Exploring a nanobody interface with RidA

The target was the enamine deaminase RidA from Bacillales: MKKINPDTLTSIVTSLISQIVVAPVSQLAFISGQVALNEKGELIGEGDYGLQAKQVFTNVKLALEAIATGPENIVQMKIHVVNHKPELVDSIFRAGFEVFGDQWPLTASTFIGVQALGFEEWLVEVDAIVAISH

The starting nanobody, numbered sequentially rather than by an antibody scheme, was: QVQLVESGGGVVQAGGSLRLSCAASGSGFELFLVAWYRQAPGNVRRLVAAILVKSGGSNYEDSVRGRFTISRDNAENTVSLQMNSLKPEDTAIYYCNVVYVDLRRNGLSESWGQGTQVTVSS

All structures and effects on binding described here were predicted by computation, not measured in a laboratory.

Round 1 made two replacements in the nanobody, V53A in CDR2 and S109T in CDR3. V53 only grazed the target's D90, and S109 the target's I12. Predicted binding was essentially unchanged, so the starting sequence remained the working design. Both new side chains stayed peripheral, which may explain the indifference, although the binder's L108 now rested against I12.

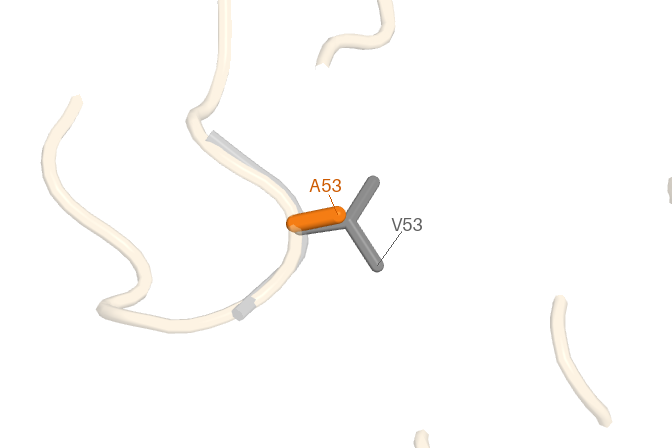
V53A is shown with the old side chain gray and the new one orange; target residues, blue in the close-ups, are too distant to appear here. Throughout, dashed lines are the polar contacts of just the one model drawn; the text counts only contacts that most of the models share.

Round 2 tried K54D in CDR2, where the lysine lay against the target's D90 and hydrogen-bonded to it through the backbone. The variant came out level in the prediction and was not kept. The aspartate preserved both interactions despite bringing a like charge near D90, suggesting that the backbone mattered more here than the side chain.

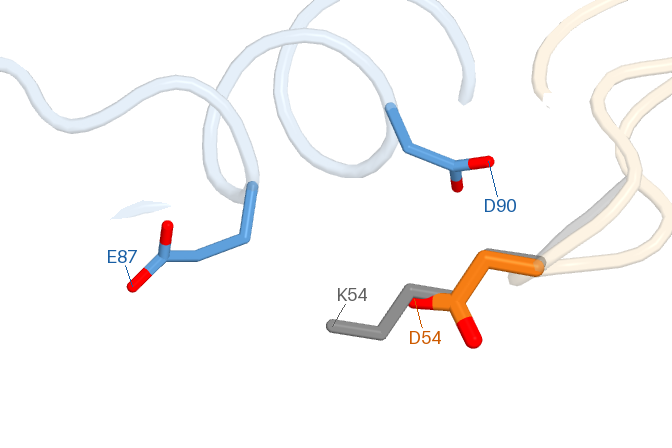
K54D is shown with target residues E87 and D90.

In round 3, L33M altered a CDR1 leucine that sat against the target's L16. Predicted affinity was lower, and leucine stayed. Methionine still reached L16, so the contacts did not explain the loss; perhaps the branched, less flexible leucine fitted this hydrophobic spot better.

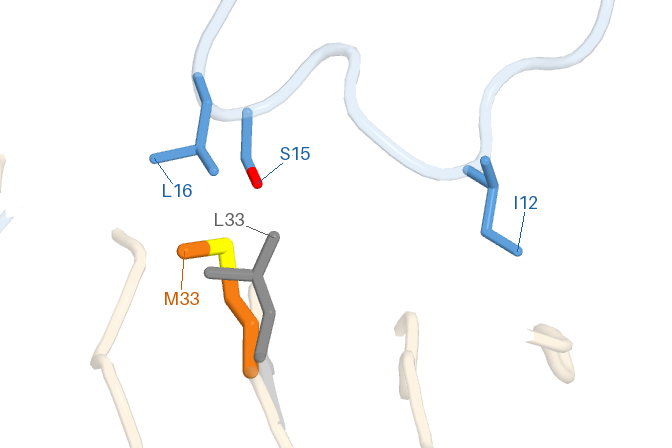
L33M is shown with target residues I12, S15 and L16.

Round 4 combined S55D in CDR2 with V99L in CDR3. S55 made backbone hydrogen bonds to D90 and R94 on a target helix, bonded to D90 through its hydroxyl, and leaned on R94. V99 touched the target's I12. The pair came out far behind in the prediction and was dropped. No reliable binding arrangement emerged. Trading a hydrogen-bond donor for a negative charge beside D90 was a plausible cause, but the bulkier L99 could also have contributed.

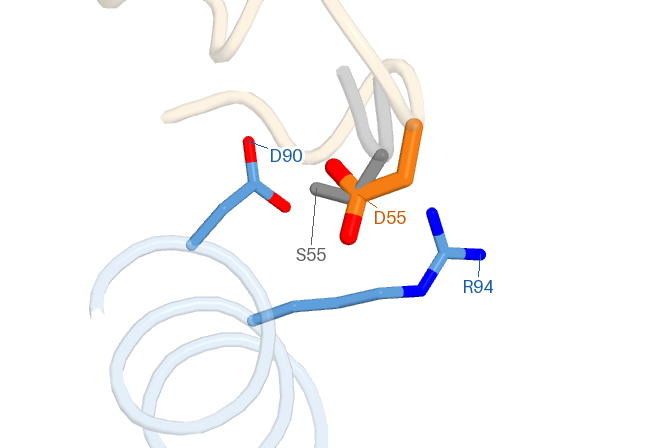
S55D is overlaid on the earlier design's pose, with target residues D90 and R94.

Round 5 introduced S58H and N59Y in CDR2. S58 just brushed the target's F97, while N59 rested against it. Predicted binding was stronger, and this became the working design. Y59 hydrogen-bonded to the backbone of the target's S15 and contacted its S15, F97, D102 and W104, whereas H58 only skimmed F97 and D102. A ring tipped with a hydroxyl seemed well suited to this mix of aromatic and polar groups, though the round did not separate the two replacements.

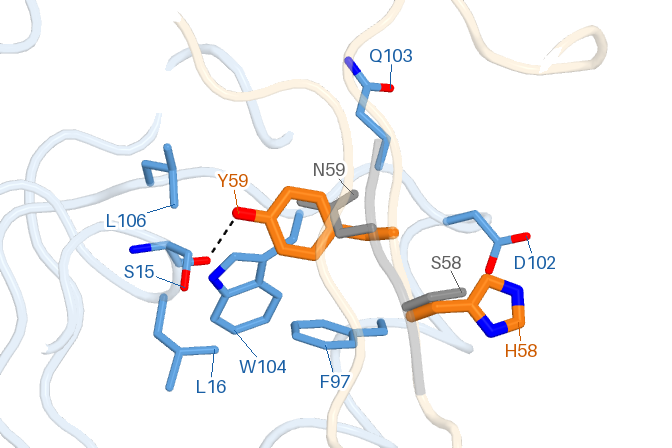
N59Y and S58H are shown with target residues including S15, F97, D102 and W104.

Round 6 paired A50G with S55N, both in CDR2. A50 had marginal contact with the target's S15, and S55 still engaged its D90 and R94. The variant greatly underperformed in silico and was discarded. It could not be placed on the target with confidence. Asparagine is neutral, so any requirement at position 55 probably involved serine's size or bonding geometry beyond charge alone, although glycine might also have loosened CDR2.

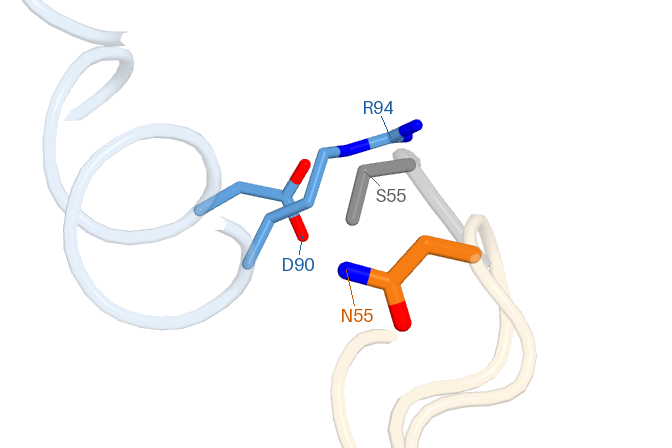
S55N is shown with target residues D90 and R94.

Round 7 tested H58N and E110T. H58 lightly touched the target's F97 and D102, while E110 in CDR3 hydrogen-bonded to the target's S11 and lay along its I12. Together they were predicted to impair binding severely, and neither was retained. The resulting complex was too uncertain to interpret. The shorter threonine may have failed to reach the target loop, but losing histidine could have mattered too.

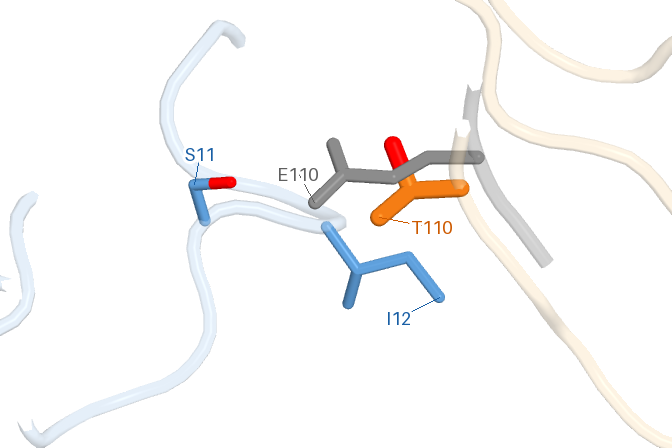
E110T is shown with target residues S11 and I12.

Round 8 revisited V53A alone, at a valine that still only grazed the target's D90. It came out ahead in the prediction and entered the working design. A53 remained peripheral, but the binder's H58 now pressed against and hydrogen-bonded to the target's D102, and Y59 reached the target's Q103. The smaller residue may have let CDR2 settle more favorably. Round 1 had lacked H58 and Y59 and included S109T, and either difference might explain the contrast.

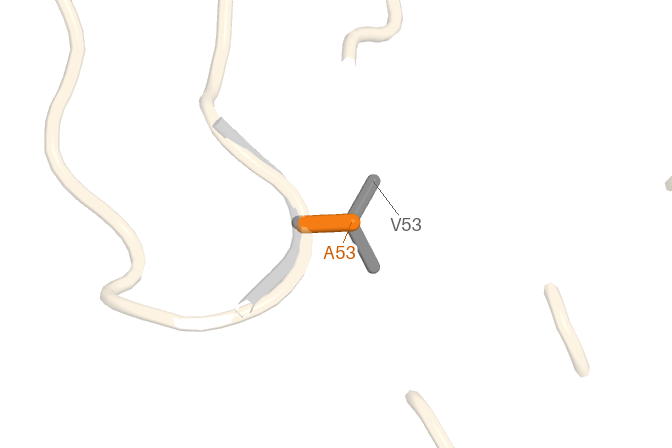
V53A is shown with no target residue near enough to draw.

Round 9 brought E30D in CDR1 and A50V in CDR2, where neither residue had a consistent target contact. Predicted affinity was higher, and both were carried forward. D30 stayed clear of the target, and V50 barely met its S15. Meanwhile, the binder's V99 lost contact with the target's I12, and E110 lost its hydrogen bond to the target's S11. These contacts did not account for the gain.

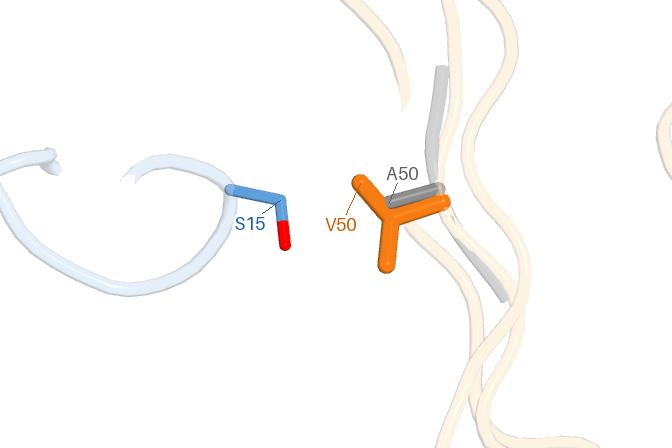
A50V is shown with target residue S15.

Round 10 combined Y59N with R104E in CDR3. Y59 bonded to the target's S15 backbone and nestled against its F97, D102, Q103 and W104; the binder's R104 had no lasting contact. Predicted binding was much weaker, so the working design stood. N59 kept only F97, and the binder's H58 and Y60 lost their hydrogen bonds to D102. New contacts from its Y37, V50 and R65 evidently did not compensate. Removing the ring was the likeliest cause, though the charge reversal was not tested separately.

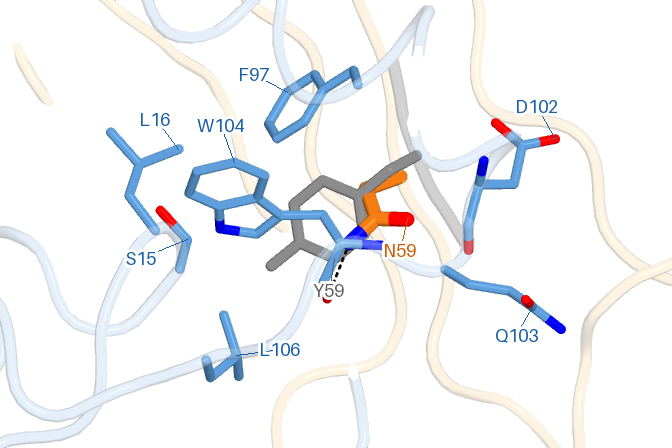
Y59N is shown with target residues including S15, F97, D102, Q103 and W104.

In round 11, A35L in CDR1 accompanied S109G. The old residues made only glancing contact with the target's S15 and I12, respectively. This variant fell far behind in the prediction and was set aside. Both positions remained marginal, but H58 and Y59 disengaged from the target's D102, even as the binder's R65 formed a salt bridge with it. Crowding by leucine or added flexibility from glycine might have shifted the nanobody.

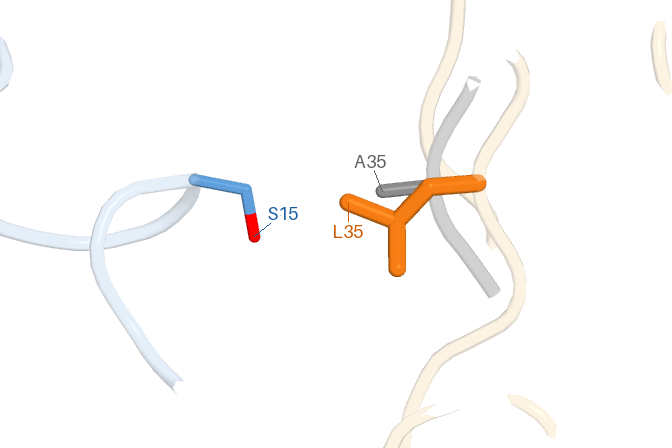
A35L is shown with target residue S15.

Round 12 made S109A alone, at the serine bordering the target's I12. Predicted affinity hardly moved, and serine was kept. Alanine touched I12 just as lightly, suggesting that the hydroxyl contributed little.

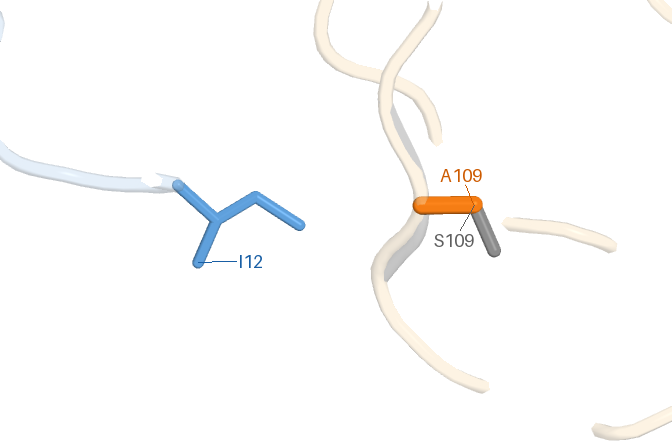
S109A is shown with target residue I12.

Round 13 joined Y59N to S109G, altering the tyrosine that bridged the target's S15, F97 and D102 loop, and the serine beside its I12. The combination underperformed by a wide margin in silico and was rejected. N59 again retained only F97, and the hydrogen bonds from the binder's H58 and Y60 to D102 vanished, while its Y37 and V50 gained contacts. The resemblance to round 10 pointed toward tyrosine loss, without clearing glycine.

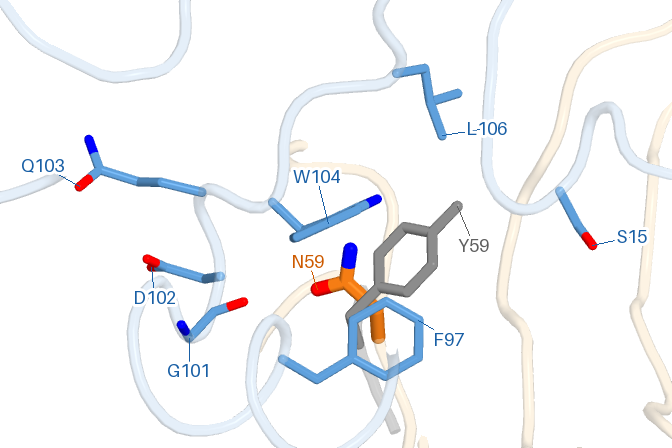
Y59N is shown with target residues including S15, F97, G101, D102 and W104.

Round 14 tried S109R at the same lightly engaged serine near the target's I12. Binding was predicted to stay about the same, leaving the working design unchanged. Arginine scarcely met I12, though the binder's L108 gained contact with it. Position 109 apparently had room for both bulk and charge.

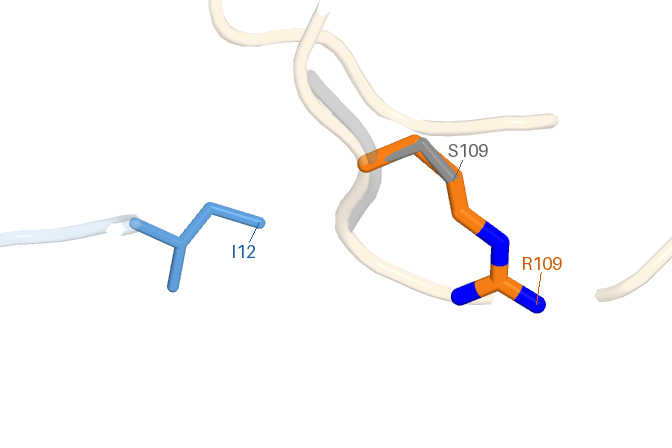
S109R is shown with target residue I12.

Round 15 paired S55K with Y59F. S55 bonded to the target's D90 and leaned on its R94, while Y59 linked the target's S15 backbone to the patch around F97 and W104. Predicted affinity was far lower, and neither replacement was adopted. K55 stayed against R94 but bonded to the target's S91 instead of D90. F59 kept most of the packing but lost the S15 bond, and the binder's H58 let go of the target's D102. Either missing hydroxyl, or lysine's bulk, could have been responsible.

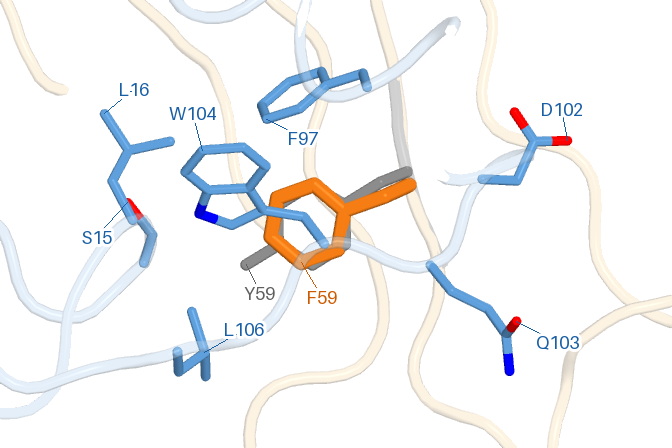
Y59F is shown with target residues including S15, F97, D102, W104 and L106.

The best design overall carried E30D, A50V, V53A, S58H and N59Y, and came out far ahead of the start in the prediction, with a confidently modelled interface: QVQLVESGGGVVQAGGSLRLSCAASGSGFDLFLVAWYRQAPGNVRRLVAVILAKSGGHYYEDSVRGRFTISRDNAENTVSLQMNSLKPEDTAIYYCNVVYVDLRRNGLSESWGQGTQVTVSS

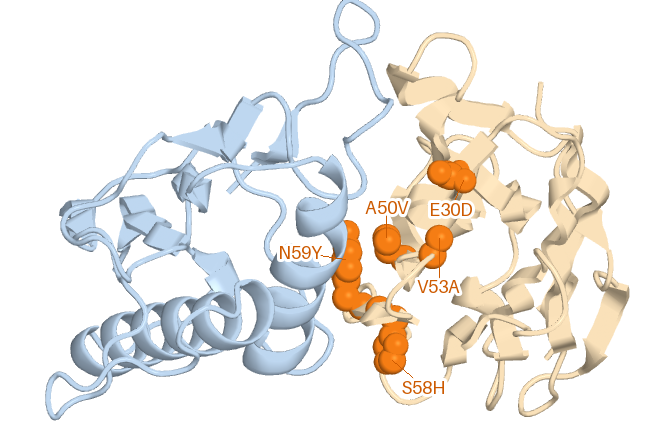
The final complex is shown with the target pale blue, the binder pale orange, and side chains that differ from the start as orange spheres.

The predictions favored an interface centered on CDR2. Against the target helix, this meant a hydrophobic L52 beside the target's F93 and F97, and backbone hydrogen bonds from binder positions 54 and 55 to the target's D90, with a small, hydroxyl-bearing serine at 55. Tyrosine at binder position 59 supplied both a ring for the target's F97 and W104 and a donor for its S15 backbone. The binder's H58 side chain and Y60 backbone held the target's D102, apparently helped by a small alanine at 53. Around this core, the binder's hydrophobic F32, L33 and L47 covered the target's S15 and L16, and its long E110 lay against the target's I12.

The predictions disfavored methionine at binder position 33 and every variant that replaced S55 or Y59, introduced glycine at 50 or 109, or carried A35L or H58N with E110T, although all but L33M were tested only in pairs. Aspartate at 54 and alanine or arginine at 109 were tolerated but offered no predicted gain.